# Nanobody mutations at the surface of a Snodgrassella tail fiber assembly protein

Target, a tail fiber assembly protein from Snodgrassella, or possibly one domain of it: QQLDNERQAKINTLLSVATDKIAAYQDMIDFADTEVESTEAEKGLLAWRKYRAALLKYQKGLISELPCTPEE

Starting nanobody (VHH): QVQLQESGGGLVQAGGSLRLSCAASGRSLSDYDIGWFRQAPGKEREFVTAIYRKNGITNYADSVKGRFTISRDNAKNTAYLQMNSLKPEDTAVYYCAGGASSLIRHEEYFDYWGQGTQVTVSS

Residues are numbered sequentially along each chain, without an antibody numbering scheme. All structures and binding effects described here are computed, and none has been measured.

The site spans two helical stretches of the target and the loop from Ala32 to Thr34 between them. It combines acidic residues (Asp30, Asp33, Glu35, Glu42) with hydrophobic ones (Ile29, Leu45, Leu46). The nanobody's CDR2 covers the loop and its flanks, its framework reaches target Glu35, and its CDR3 lies mainly along the helix from Glu42 to Arg49. Each variant is built from and compared with the best design so far, called the current lead.

## 1. Arginine 105 to tryptophan

Mutating arginine 105 to tryptophan in CDR3 has a strongly negative predicted effect. In the starting design, the backbone of Arg105 hydrogen-bonds to target Glu42. The variant cannot be placed reliably on the target, so its contacts are unknown. A rigid, uncharged indole may be a poor replacement for a flexible cation beside this glutamate.

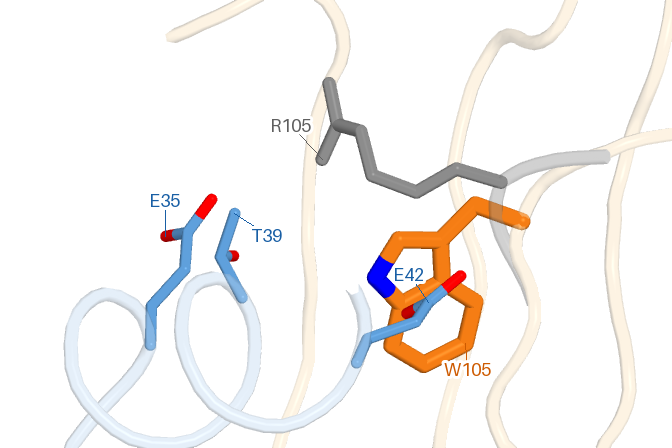
Arginine 105 to tryptophan near target Glu35, Thr39 and Glu42, with the variant overlaid on the earlier design's pose, the old side chain gray, the new one orange and target residues blue. Each close-up shows one of several predicted models, with close polar atoms joined by dashes; some don't hold up in repeat predictions, and the text doesn't count them.

## 2. Asparagine 59 to leucine

Changing asparagine 59 to leucine in CDR2 is predicted to be tolerated, with essentially no change. Asn59 rests against target Glu35 and hydrogen-bonds to target Thr39. Leucine keeps the first contact but cannot make the bond, and nanobody Arg105 bonds to Thr39 instead, which may compensate. The starting design remains the current lead.

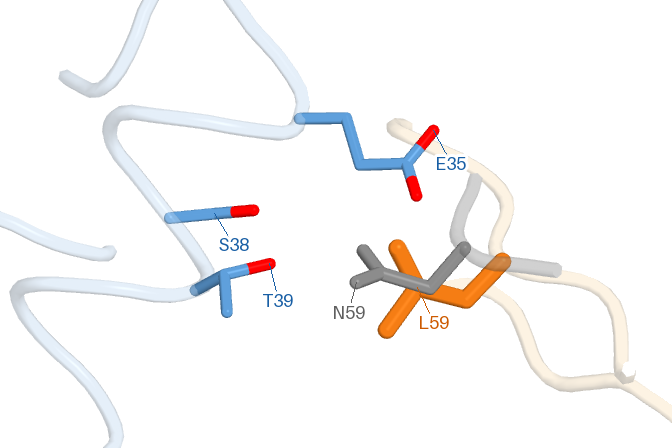
Asparagine 59 to leucine, with target Glu35, Ser38 and Thr39.

## 3. Asparagine 59 to glutamine and serine 102 to glycine

With asparagine 59 changed to glutamine and serine 102 to glycine, the modelled interaction gets weaker. No dependable binding geometry emerges. Glutamine lengthens the side chain that met target Glu35 and Thr39. Glycine removes the CDR3 side chain at a position that bonded to target Gln26 and touched Ile29, and it may loosen the loop. Either mutation could be responsible.

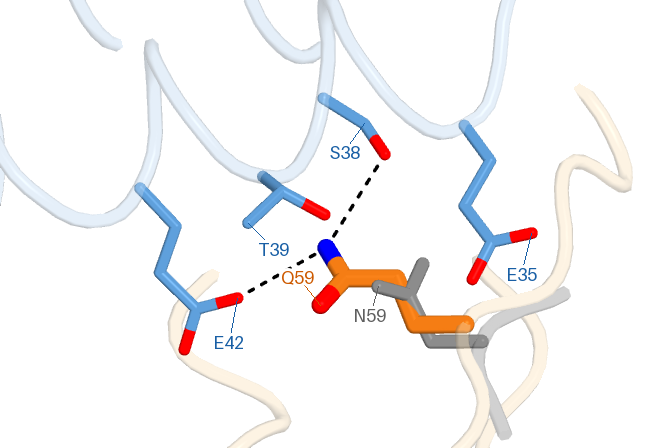
Asparagine 59 to glutamine, with target Glu35, Ser38, Thr39 and Glu42.

## 4. Tyrosine 52 to arginine

Mutating tyrosine 52 to arginine in CDR2 is predicted to be highly advantageous. Tyr52 lies against target Ile29 and Ser38 and hydrogen-bonds to Glu42. Arginine retains the Ile29 contact, hydrogen-bonds to Ser38 and forms a salt bridge with Glu42. Its aliphatic stem and charged guanidinium tip appear well matched to this mix of nonpolar, polar and acidic partners.

Nanobody Ile57 loses touch with target Ala32, as does nanobody His106 with target Leu46. This variant becomes the current lead.

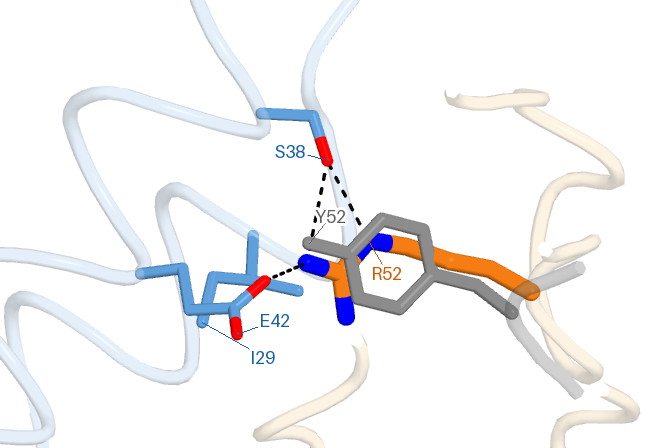
Tyrosine 52 to arginine, with target Ile29, Ser38 and Glu42.

## 5. Asparagine 59 to aspartate

The predicted effect of asparagine 59 to aspartate is strongly negative. In place of asparagine's contacts with target Glu35 and Thr39, aspartate puts a negative charge close to both Glu35 and Glu42. Since the two side chains have nearly the same shape, repulsion is the likely cause. Nanobody Ile57 touches more of the target, but the backbone hydrogen bonds from nanobody Tyr60 to target Glu35 and from nanobody Ser101 to target Arg49 disappear.

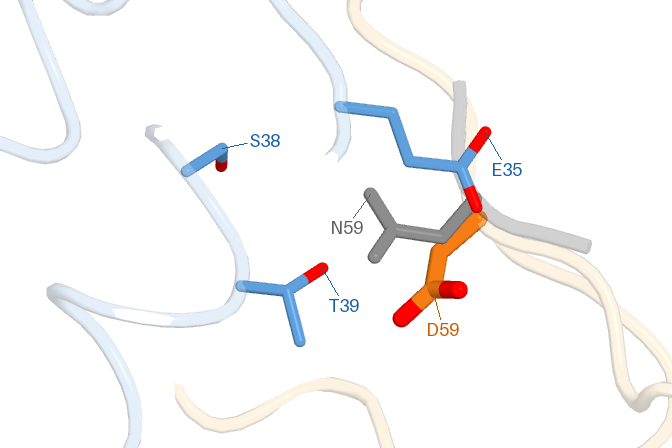
Asparagine 59 to aspartate, with target Glu35, Ser38 and Thr39.

## 6. Arginine 52 to histidine

Replacing arginine 52 with histidine makes the modelled interaction much weaker. Histidine keeps the hydrogen bond to target Ser38 but loses the Ile29 contact and the Glu42 salt bridge, probably because it is shorter and mostly neutral. Nanobody Asn55, Tyr60 and Ser101 also lose hydrogen bonds, which added contacts from Ile57 apparently cannot offset.

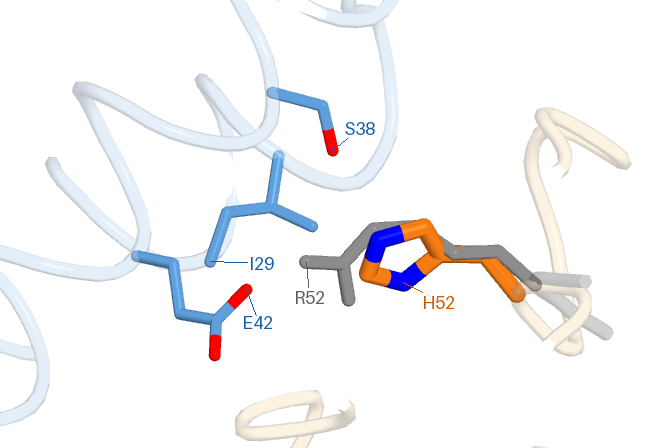
Arginine 52 to histidine, with target Ile29, Ser38 and Glu42.

## 7. Tyrosine 32 to leucine and arginine 105 to tyrosine

Together, tyrosine 32 to leucine and arginine 105 to tyrosine are predicted to be damaging. Position 32, in CDR1, has no consistent target contact with either residue. Tyr105 touches target Thr39 and Glu42 and hydrogen-bonds to Thr39, but the backbone bond to Glu42 is gone. Nanobody Lys54 also trades its salt bridge with target Asp30 for simple contact. These losses could explain the result, although neither mutation is isolated.

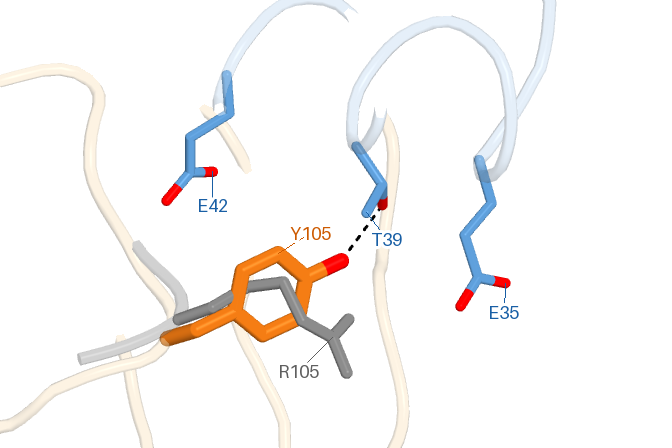
Arginine 105 to tyrosine, with target Glu35, Thr39 and Glu42.

## 8. Asparagine 59 to leucine and histidine 106 to tyrosine

Combining asparagine 59 to leucine with histidine 106 to tyrosine makes the modelled interaction stronger. Leu59 again stays against target Glu35 without the Thr39 hydrogen bond. In CDR3, His106 has no persistent contact in the current lead, whereas the larger tyrosine ring settles against target Glu42 and Leu46. Nanobody Ile57 gains contact with target Ala32 and Ser38, while nanobody Leu103 loses contact with target Glu42.

The added aromatic surface is a plausible source of the gain, since Leu59 alone was neutral in variant 2. That comparison predates Arg52, however, and Tyr106 is not tested alone. Both mutations are carried forward.

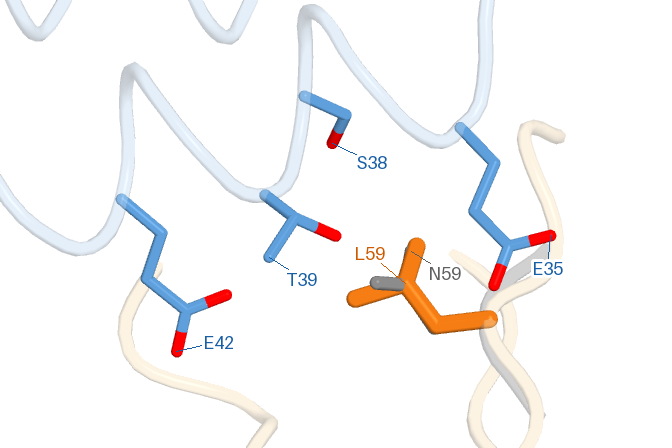
Asparagine 59 to leucine, with target Glu35, Ser38, Thr39 and Glu42.

## 9. Asparagine 55 to tyrosine

Mutating asparagine 55 to tyrosine in CDR2 has a large negative predicted effect. Asn55 hydrogen-bonds to the target backbone at Ile29 and Asp30, where the helix gives way to the loop. Tyrosine only leans against Asp30, and neighbouring nanobody Ile57 loses contact with target Thr34 and Ser38. A compact amide seems to satisfy these backbone groups in a way that a bulky ring cannot.

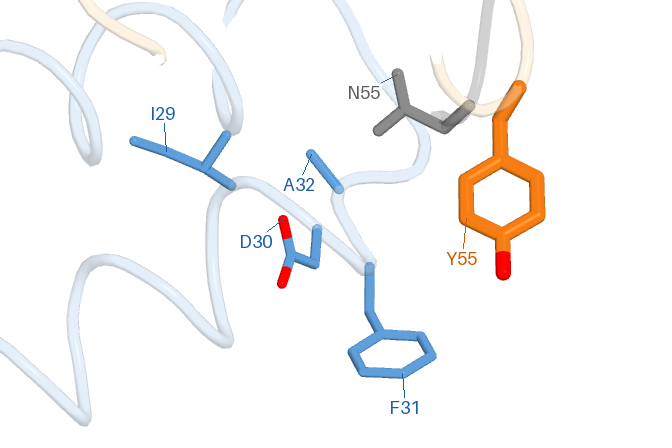
Asparagine 55 to tyrosine, with target Ile29, Asp30, Phe31 and Ala32.

## 10. Arginine 52 to lysine

Arginine 52 to lysine is predicted to be severely damaging. The complex has no well-defined arrangement, so it is unknown whether lysine reaches target Ile29, Ser38 or Glu42. Positive charge alone appears insufficient here. Arginine's longer reach and broad set of hydrogen-bond donors may be what lets it engage Ser38 and Glu42 together.

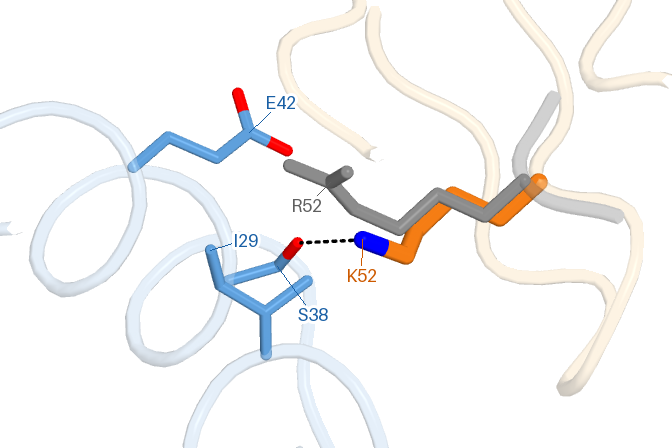
Arginine 52 to lysine, with target Ile29, Ser38 and Glu42.

## 11. Arginine 52 to valine

The modelled interaction becomes far weaker when arginine 52 is changed to valine. Valine only grazes target Ser38, and the contacts with Ile29 and Glu42 vanish. This short, nonpolar side chain cannot form arginine's polar bonds and probably leaves a gap.

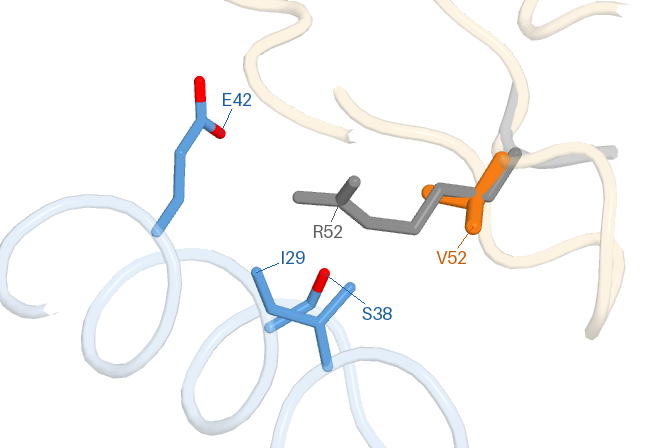
Arginine 52 to valine, with target Ile29, Ser38 and Glu42.

## 12. Leucine 103 to methionine

For leucine 103 to methionine in CDR3, the predicted effect is negative. Leu103 nestles against target Leu45 and Leu46. Methionine keeps Leu46 but exchanges Leu45 for the charged Glu42 and Arg49. Branched leucine probably fits the hydrophobic patch better than a longer, more flexible chain.

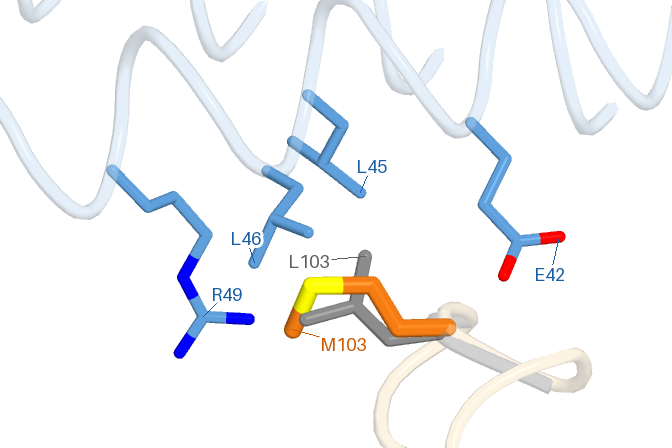
Leucine 103 to methionine, with target Glu42, Leu45, Leu46 and Arg49.

## 13. Arginine 105 to lysine

Changing arginine 105 to lysine weakens the modelled interaction. Both residues lie against target Glu42 and hydrogen-bond to it through their backbone, so the contacts do not explain the difference. As at position 52, preserving the charge is not enough.

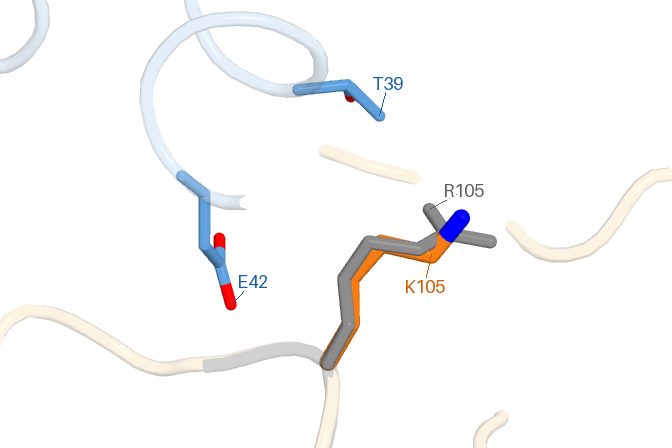
Arginine 105 to lysine, with target Thr39 and Glu42.

## 14. Isoleucine 104 to valine

Mutating isoleucine 104 to valine in CDR3 is predicted to be advantageous. The backbone hydrogen bond to target Glu42 persists, and the only new contact is between nanobody Leu59 and target Thr39. Removing one carbon while keeping the branched shape may let the loops sit closer to the helix, though the contacts offer limited evidence. Val104 joins the current lead.

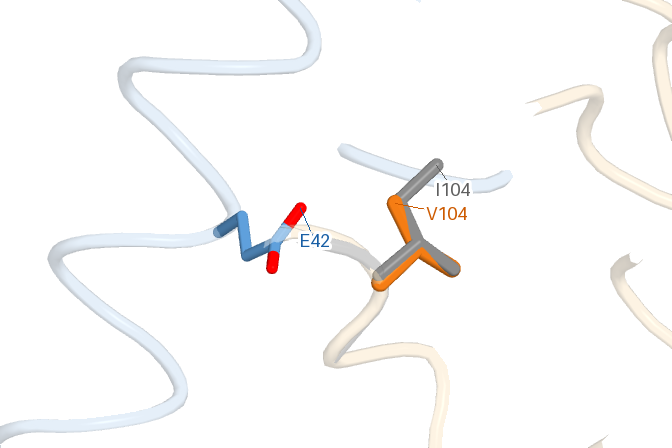
Isoleucine 104 to valine, with target Glu42.

## 15. Arginine 52 to tyrosine

Reverting arginine 52 to tyrosine has a strongly negative predicted effect. Tyrosine resumes its original contacts with target Ile29, Ser38 and Glu42, giving up the salt bridge and the Ser38 hydrogen bond. Nanobody Asn55 and Tyr60 lose hydrogen bonds to target Asp30 and Glu35, respectively, and nanobody Leu59 leaves target Thr39. Arginine's predicted advantage thus holds alongside the later mutations.

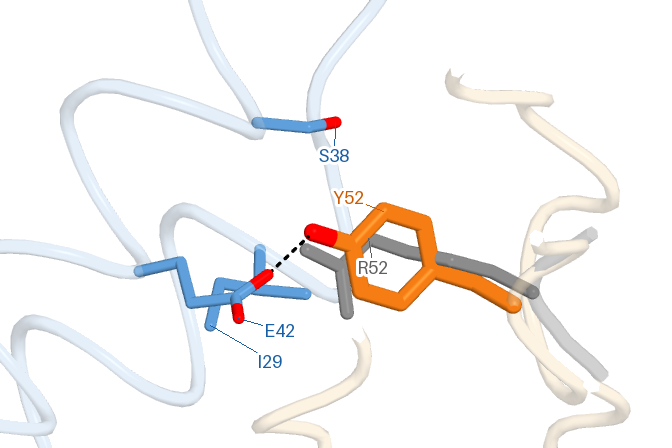
Arginine 52 to tyrosine, with target Ile29, Ser38 and Glu42.

## 16. Arginine 105 to tryptophan

In the current lead, arginine 105 to tryptophan is predicted to be very damaging. Arg105 touches target Glu42 and bonds to it through its backbone, whereas the variant's placement is too uncertain to assign contacts. The agreement with variant 1 suggests that tryptophan suits this position poorly in either background.

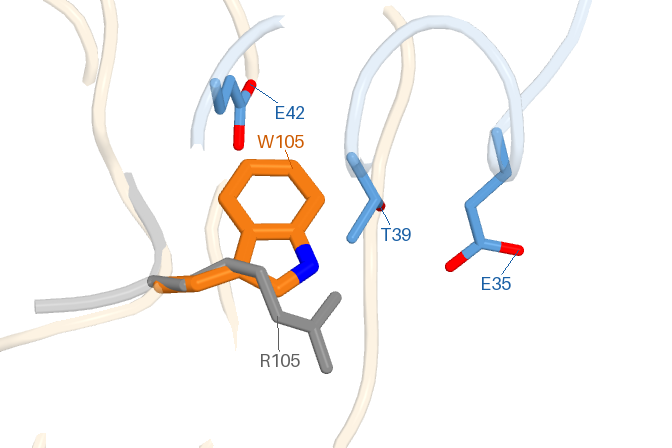
Arginine 105 to tryptophan, with target Glu35, Thr39 and Glu42.

## 17. Serine 28 to threonine and arginine 105 to tryptophan

Pairing serine 28 to threonine with arginine 105 to tryptophan leaves the modelled interaction much weaker. Ser28, in CDR1, makes no lasting target contact, while Arg105 engages target Glu42. The variant again lacks a trustworthy bound structure. Tryptophan alone causes a large predicted loss in variant 16, so threonine offers no evident rescue, and its own effect is unknown.

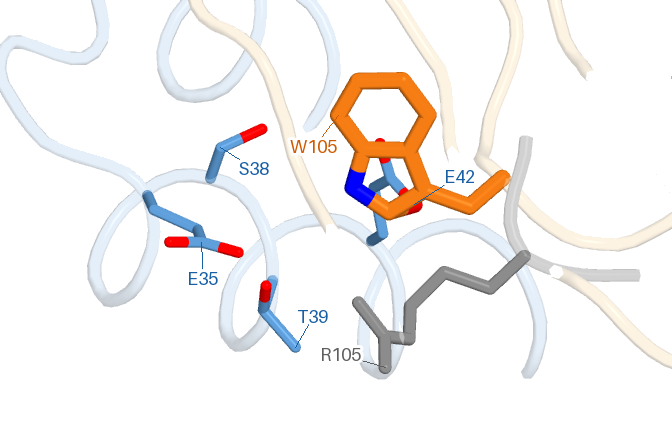
Arginine 105 to tryptophan, with target Glu35, Ser38, Thr39 and Glu42.

## The resulting design and the target's preferences

The best design overall is variant 14, which carries tyrosine 52 to arginine, asparagine 59 to leucine, isoleucine 104 to valine and histidine 106 to tyrosine. Its interface is modelled with confidence, and its predicted binding is far stronger than that of the starting nanobody.

Final sequence: QVQLQESGGGLVQAGGSLRLSCAASGRSLSDYDIGWFRQAPGKEREFVTAIRRKNGITLYADSVKGRFTISRDNAKNTAYLQMNSLKPEDTAVYYCAGGASSLVRYEEYFDYWGQGTQVTVSS

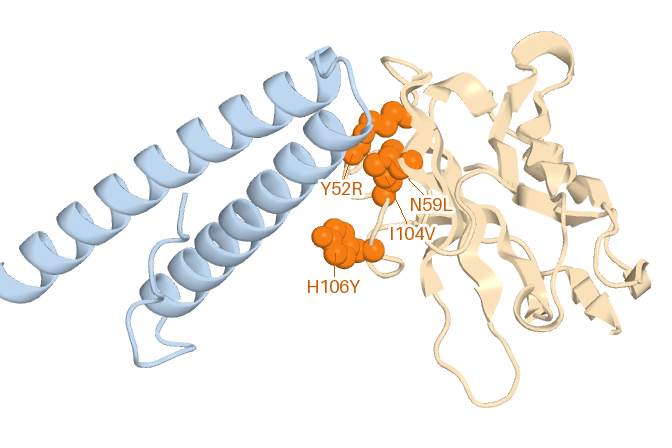
The whole final complex, with the target pale blue, the nanobody pale orange and the side chains that differ from the start as orange spheres.

The predictions favor a binder organized around target Glu42. Nanobody position 52 is best served by arginine, which bridges to that glutamate while engaging target Ser38 and Ile29. The CDR3 backbone at 104 and 105 bonds to the same glutamate, with valine preferred over isoleucine at 104 and arginine over lysine or tryptophan at 105. The hydrophobic patch at target Leu45 and Leu46 favors leucine over methionine at 103, with Tyr106 and Tyr109 also covering Leu46.

Near the target's loop, the predictions favor a small amide at nanobody position 55 to bond with the backbone, and either asparagine or leucine at 59. Nanobody Lys54 and Lys65 retain salt bridges to target Asp30 and Glu35, although no mutation tests them. The predictions argue against negative charge at 59, tyrosine at 55 and tryptophan at 105, and against treating lysine as interchangeable with either interface arginine.